# Reading a Binder Interface on Translation Initiation Factor IF-1

The target is translation initiation factor IF-1 from Bacteria.

Target sequence: MSRDDLIQLDGTVVEVLTDGNFKVETDTGQALLARLAGKLRKFRIRVILGDRVTVGVSPYDPSHGLILHRHREDNRGPAGPPPRRGNRR

Starting binder sequence: SNMSLEEIERAVEEIKRLVRSGEVSPRRMIRLLKRLIREAKRYLREHGGEMSKEEREKLIKDLRRLVFLYGLFQELYRREMRRRAEGEEEEEEQ

Computed backbone of the complex, before any changes:
Amino acid sequence: MSRDDLIQLDGTVVEVLTDGNFKVETDTGQALLARLAGKLRKFRIRVILGDRVTVGVSPYDPSHGLILHRHREDNRGPAGPPPRRGNRR
Amino acid sequence: SNMSLEEIERAVEEIKRLVRSGEVSPRRMIRLLKRLIREAKRYLREHGGEMSKEEREKLIKDLRRLVFLYGLFQELYRREMRRRAEGEEEEEEQ
Repeated sequence: MSRDDLIQLDGTVVEVLTDGNFKVETDTGQALLARLAGKLRKFRIRVILGDRVTVGVSPYDPSHGLILHRHREDNRGPAGPPPRRGNRR
Repeated sequence: SNMSLEEIERAVEEIKRLVRSGEVSPRRMIRLLKRLIREAKRYLREHGGEMSKEEREKLIKDLRRLVFLYGLFQELYRREMRRRAEGEEEEEEQ
């Protein structure tokens, strides 16, 4: 599956499974099984329970996905309304 | 005309089959999903208080799945249209 054809969704890792699989719940509430993209494995990116991730999903196989990115926590504190652009930190 | 619960359930299964086969274009899938979502929402609105707990929970679960698929196919279609438009612009610049 080419990454260029995947629909990117944000979600949260809700379970770490065997064999490098993860259960991810998308922000829309759908659960899917995902594996780390080869790039993340190559750079030794660790994904754990509770991480925010971007998954790539094919509309034609929507129960499975590929974890494309792990989101780093923002040092600005818990999320509220999106930060305003141009606002100083 | 209004769909019965049995008709809605059969249509949900047909959508799943069409997704697996890939035989239906994104545009057509979007139209099918939009109609079925509307019918499921109507059924819940009109009959939700009369449905058994199991029936209502299943229909709500199916509806969530349909909305998820609808979003995926909408994004896929949007990307296809953007790519087509970009190709046309390059040809015109020649």

Every structure and every binding outcome described here comes from a structure prediction model, and none has been measured in a laboratory.

## Along helix 3

Problem: R79 sits on the binder's helix 3. Its side chain hydrogen-bonds to the backbone of the target's L6 and lies against the target's I7. Is there any predicted binding benefit from R79I?

Solution: None. It's a predicted liability, and the starting design stays the running best. I79 keeps only a marginal contact with I7. The binder's R83 picks up a salt bridge with the target's D5, but that does not rescue the prediction. A likely reason is that isoleucine's side chain cannot hydrogen-bond, so the link to L6 is lost.

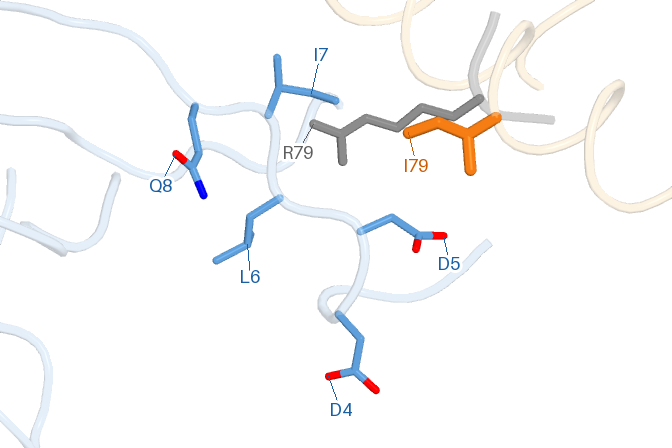
R79I in close-up, with the old side chain in gray, the new one in orange and the target's D4, D5, L6, I7 and Q8 in blue. These views use one predicted model apiece and draw its polar contacts as dashes; a bond that most other predictions lack is treated as absent in the text.

Problem: F73, also on helix 3, rests against the target's P59 and Y60. Suppose someone swaps in F73Y, which keeps the ring and adds a hydroxyl. Would that be an upgrade for predicted binding?

Solution: No, a predicted downgrade, and the replacement is dropped. Y73 gains a side-chain hydrogen bond to the backbone of P59 and still touches P59, but its contact with Y60 is gone. The added polar group probably suits this greasy spot less well than plain phenylalanine.

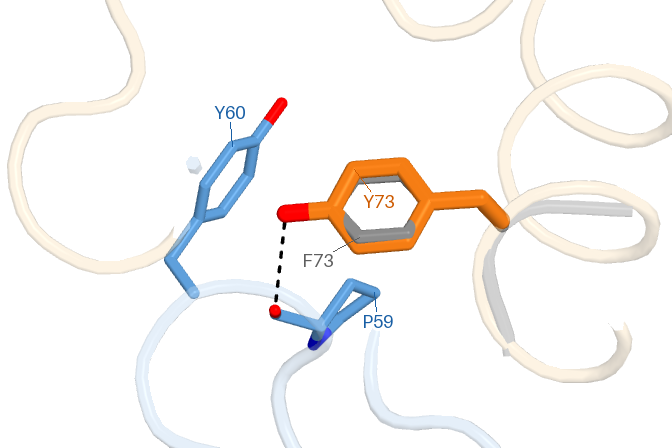
F73Y in close-up, with the target's P59 and Y60.

Problem: F68 lies earlier on helix 3, against the target's L9 and Q30. Is F68L, still nonpolar but smaller and without a ring, expected to increase the binder's affinity for the target?

Solution: No; a large decrease is expected, and F68 stays. The model no longer settles on a trustworthy placement for the binder, so there are no new contacts to read. Leucine is probably too small to replace the aromatic ring's contact surface.

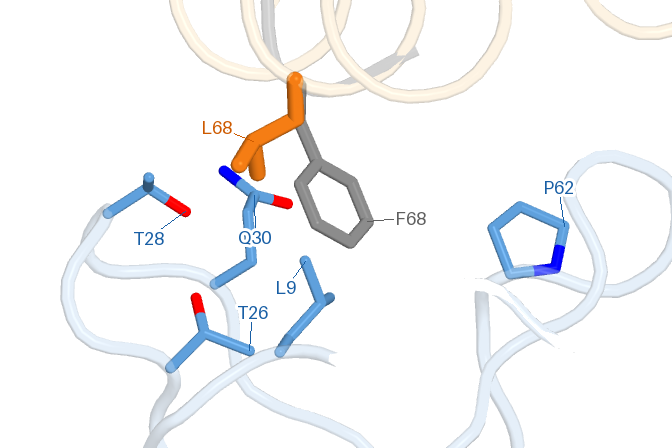
F68L laid onto the earlier design's pose, with the target's L9, T26, T28, Q30 and P62.

Problem: R65 is near the start of helix 3, where it only grazes the target's Q30 and S63. The step is R65S, a short, neutral side chain in place of a long, charged one. Is the predicted binding lower or higher afterwards?

Solution: Higher, by prediction, so S65 is carried forward in the new running best. S65 itself has just a slight contact with Q30. Elsewhere, the binder's F68 now also reaches the target's L32, and R83 forms a salt bridge with D5. Perhaps a charge at this position was costing more than its marginal contacts returned.

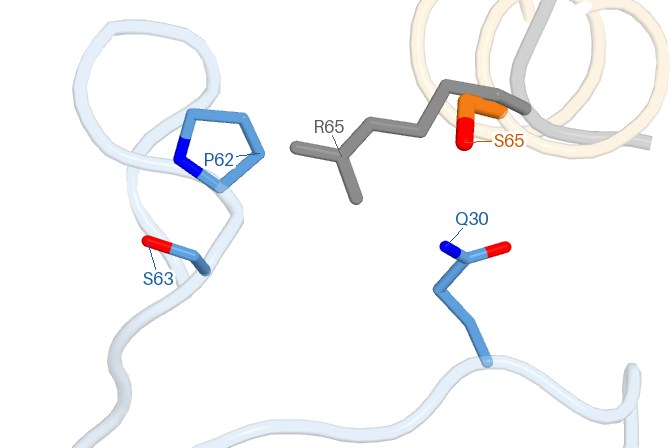
R65S in close-up, with the target's Q30, P62 and S63.

Problem: Three replacements on helix 3 arrive together: F68K, F73L and R83K. In the running best, F68 touches the target's L9, Q30 and L32, F73 touches P59 and Y60, and R83 holds a salt bridge with D5. Is any binding benefit predicted from the set?

Solution: None. It's a severe predicted liability, and all three are discarded. The interface is no longer modelled with confidence, so no contacts can be assigned. Placing a charged lysine among nonpolar neighbors is a plausible contributor, but the step cannot divide the blame.

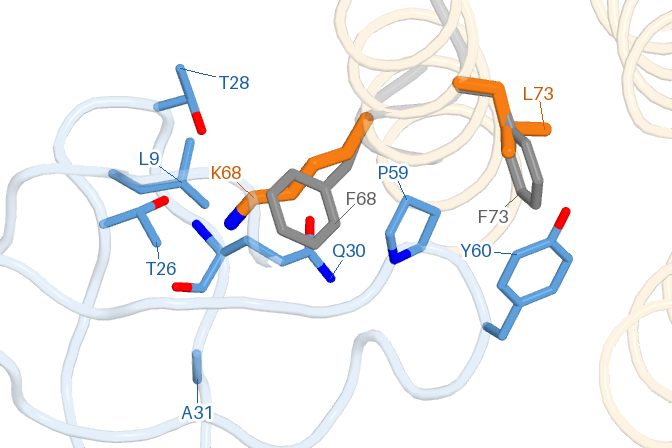
F68K and F73L laid onto the earlier design's pose, with the target's L9, T26, T28, Q30, A31, P59 and Y60.

## The loop after helix 1, and helix 3 again

Problem: G22 is in the loop between helices 1 and 2, at the edge of the target's Y60. Suppose someone swaps in G22F, offering a ring to that tyrosine. Would that be an upgrade for predicted binding?

Solution: No, a predicted downgrade, so G22 remains. The new ring does lie against Y60, and the backbone of the binder's V24 gains a hydrogen bond to Y60. However, F68 loses its contact with L32. The bulky side chain may disturb the fit elsewhere, so more contact at one point is not a better interface overall.

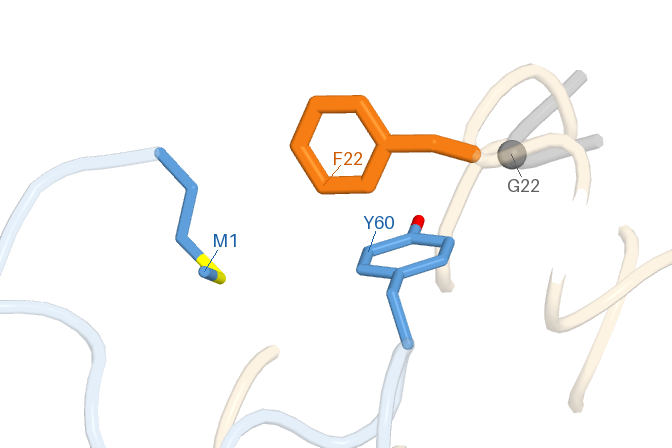
G22F in close-up, with the target's M1 and Y60.

Problem: Next come L69M, L72M and F73L, all on helix 3. L69 touches the target's P62, L72 touches I7, P59 and P62, and F73 touches P59 and Y60. Is this all-nonpolar set expected to increase the affinity of the binder for the target?

Solution: No; a large decrease is expected, and the running best is unchanged. The predicted complex becomes too uncertain to read for contacts. The side chains remain nonpolar, so greasiness alone does not seem to be enough; shape probably matters too. Which replacement does the harm stays open.

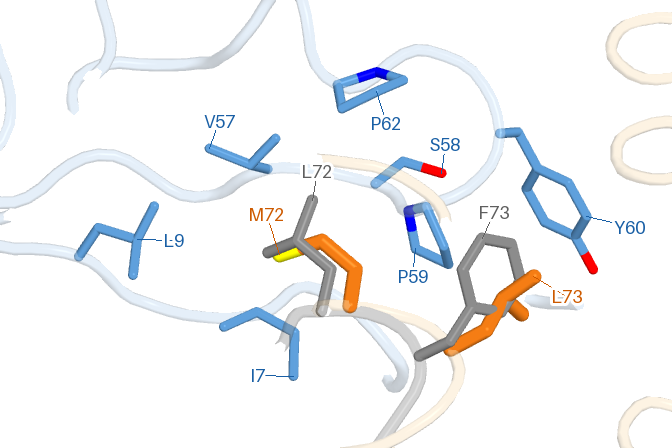
L72M and F73L in close-up, with the target's I7, L9, V57, S58, P59, Y60 and P62.

Problem: R83, toward the end of helix 3, holds a salt bridge with the target's D5. The step is R83I. Is the predicted binding of the binder lower or higher after it?

Solution: Lower, by prediction, and R83 is kept. I83 makes no lasting contact with the target. Isoleucine carries no charge, so it cannot pair with the acidic D5, which probably explains the loss.

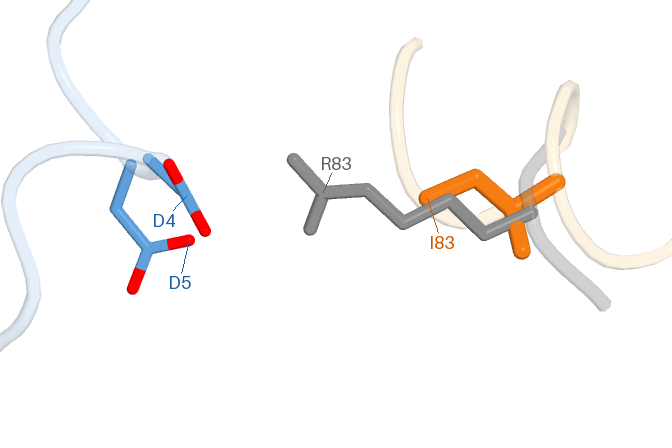
R83I in close-up, with the target's D4 and D5.

## The loop at residue 24, and helix 3 at 68 to 73

Problem: V24 is in the same loop as G22 and just brushes the target's Y60. The step trims it with V24A. Is there any predicted binding benefit?

Solution: Yes, a predicted benefit, and A24 joins S65 in the running best. The backbone of A24 now hydrogen-bonds to Y60, and the binder's V19 adds contact with the target's P62, while L76 gives up its contact with Y60. The smaller side chain may let the loop sit more comfortably. The hydrogen bond alone is a weak explanation, since G22F brought a similar one and still fared worse.

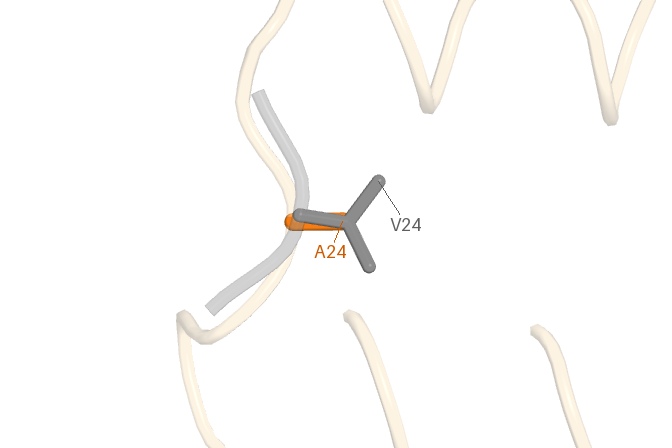
V24A in close-up, with no target residue near enough to be drawn.

Problem: Another trio falls on helix 3: F68Y, L72E and F73E. F68 touches the target's L9, Q30 and L32, L72 touches I7, L9 and P59, and F73 touches P59 and Y60. Suppose someone swaps in all three. Would that be an upgrade for predicted binding?

Solution: No, a steep predicted downgrade, and none is kept. The model offers no dependable arrangement of the interface. Two acidic side chains facing largely nonpolar target residues are a likely problem, though the separate effects, including that of F68Y, are unknown.

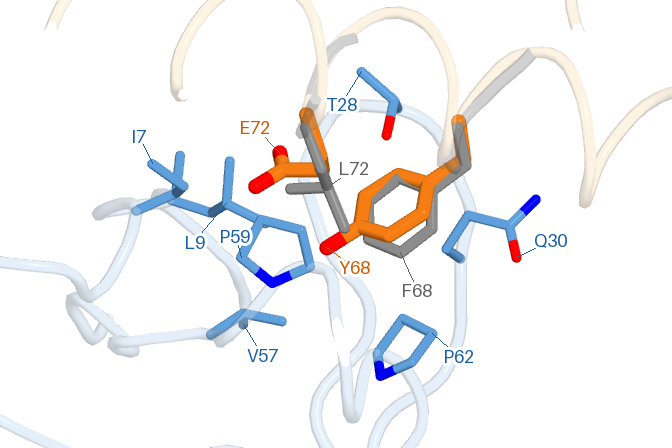
F68Y and L72E laid onto the earlier design's pose, with the target's I7, L9, T28, Q30, V57, P59 and P62.

Problem: F73 still lies against P59 and Y60. Is F73H, a smaller and more polar ring, expected to increase the binder's affinity for the target?

Solution: No; a large decrease is expected, and F73 stays. No reliable contacts can be assigned to H73. A ring by itself is apparently not enough here, and histidine's polarity is the likely drawback.

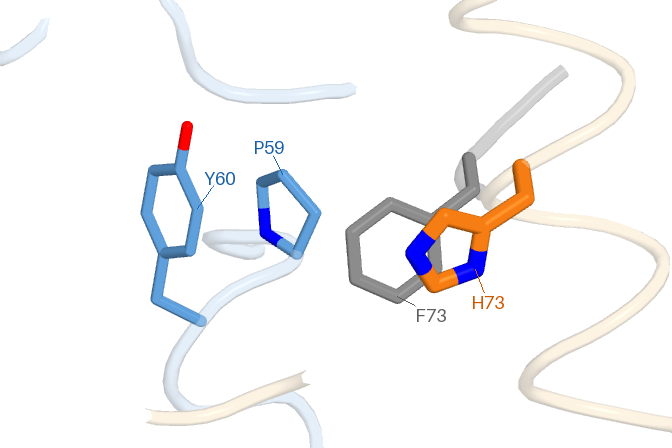
F73H in close-up, with the target's P59 and Y60.

Problem: The same F73, with the same two neighbors, is now changed by F73Q, which is polar and has no ring. Is the predicted binding lower or higher?

Solution: Much lower, by prediction, and the replacement is rejected. Once more the binder's placement is too doubtful to describe. Glutamine lacks both the ring and the nonpolar character of phenylalanine, which fits the pattern at this position.

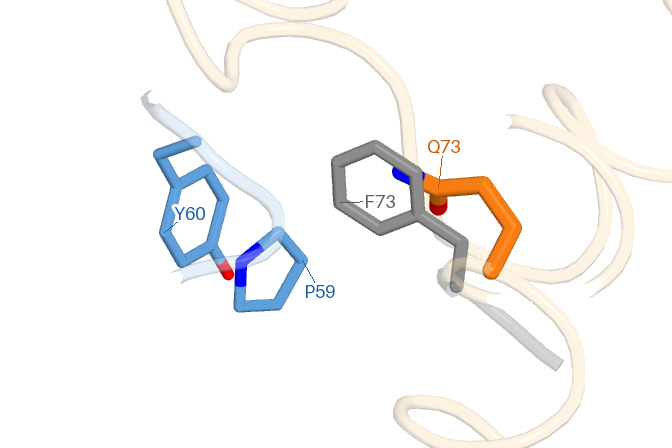
F73Q in close-up, with the target's P59 and Y60.

## From the end of helix 3 to the start of helix 2

Problem: R79I returns, this time with E80R and A85R, all on helix 3. R79 now hydrogen-bonds through its side chain to the backbone of the target's D4 and L6 and touches I7; E80 and A85 have no steady target contact. Is any binding benefit predicted from the trio?

Solution: Yes, a predicted benefit, and all three enter the running best. I79 has only slight contact with L6 and I7, R80 forms a salt bridge with D5, and R85 still finds no steady partner. Exchanging an acidic side chain for a basic one near D5 is a plausible help, but no step tests E80R or A85R alone.

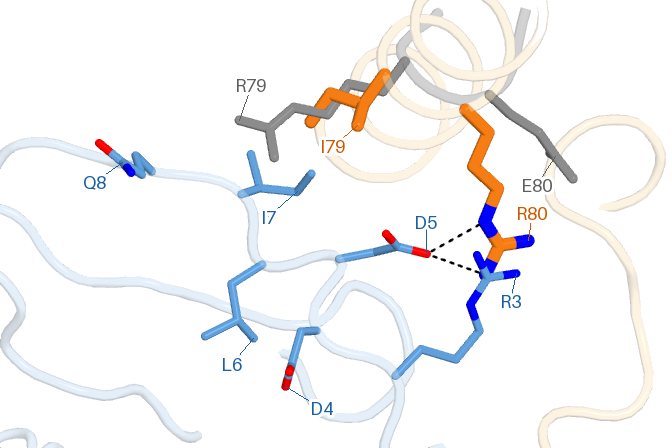
R79I and E80R in close-up, with the target's R3, D4, D5, L6, I7 and Q8.

Problem: V19, on helix 1, rests against the target's Y60 and P62. Suppose someone swaps in the larger V19F. Would that be an upgrade for predicted binding?

Solution: No, a marked predicted downgrade, so V19 remains. The model loses its certainty about how the binder sits, leaving no contacts to compare. Phenylalanine is probably too bulky for a place that valine fills.

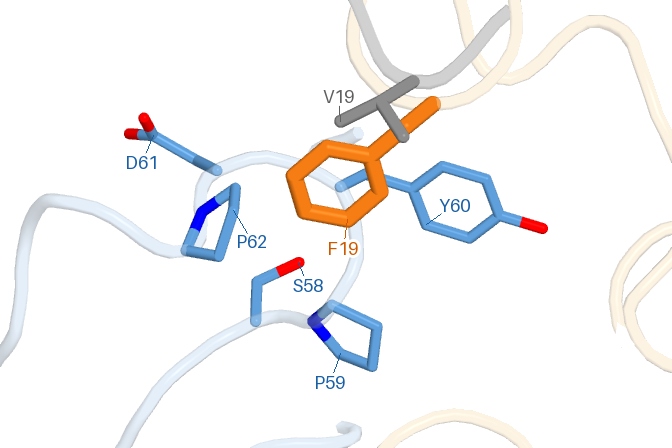
V19F laid onto the earlier design's pose, with the target's S58, P59, Y60, D61 and P62.

Problem: S65, carried forward earlier, grazes the target's Q30. Is S65Q, longer but still neutral and polar, expected to increase the affinity of the binder?

Solution: No; essentially no change is expected, and S65 is retained. Q65 has slight contact with Q30 and P62. The extra reach probably adds little because both contacts are marginal.

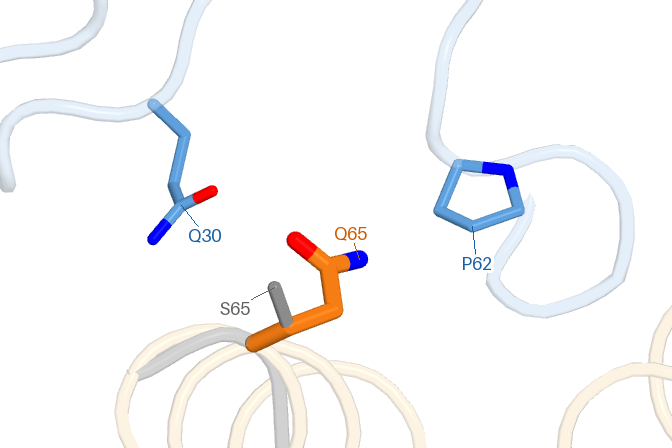
S65Q in close-up, with the target's Q30 and P62.

Problem: P26 begins helix 2 and lightly touches the target's Y60. The step is P26G. Is the predicted binding lower or higher after it?

Solution: Far lower, by prediction, and P26 is kept. G26 has the same light contact with Y60, so the contacts do not explain the drop. Glycine is more flexible than proline, and a less firmly held loop and helix start may be the cause.

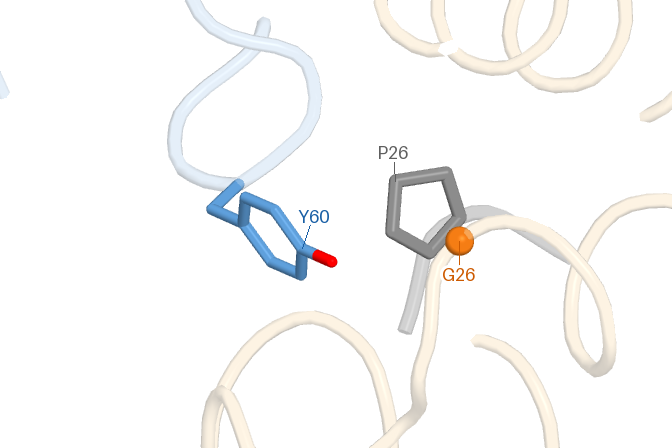
P26G in close-up, with the target's Y60.

## The finished interface

The overall best is the last running best, carrying R65S, V24A, R79I, E80R and A85R. Its predicted binding is far better than the starting design's.

Final binder sequence: SNMSLEEIERAVEEIKRLVRSGEASPRRMIRLLKRLIREAKRYLREHGGEMSKEEREKLIKDLRSLVFLYGLFQELYRIRMRRRREGEEEEEEQ

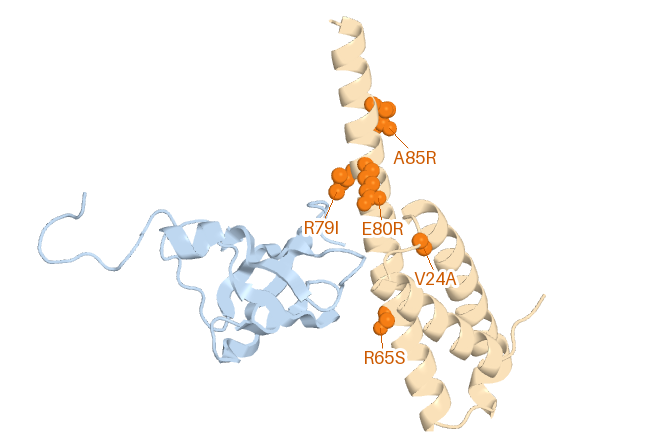
The whole final complex, with the target in pale blue, the binder in pale orange and the side chains that differ from the start as orange spheres.

## What this target wants from a binder

The predictions favor a nonpolar core on helix 3. Position 68 wants phenylalanine against L9 and Q30; leucine is too little. Position 73 wants phenylalanine against P59 and Y60: tyrosine is worse, and histidine and glutamine are far worse. Leucines at 69 and 72 cover P62 and the I7, L9 and P59 patch, but they were changed only in groups, so their individual needs are less certain.

On helix 1, position 19 favors a modest valine beside Y60 and P62, not a large ring. In the nearby loop, small residues do best: glycine at 22 and alanine at 24. Proline at 26 is worth keeping, even though its contact is slight.

Near the acidic D5, arginine suits position 83, and arginine at 80 looks promising, though it was tested only with other changes. Position 79 depends on context: isoleucine is unfavorable alone but acceptable within the winning trio. At 65, neutral serine or glutamine is favored over arginine.

The things to avoid are polar replacements at 73, oversized side chains at 19 and 22, and the loss of positive charge at 83. Nor is a new contact proof of progress: several replacements gain one and are still predicted to bind less well.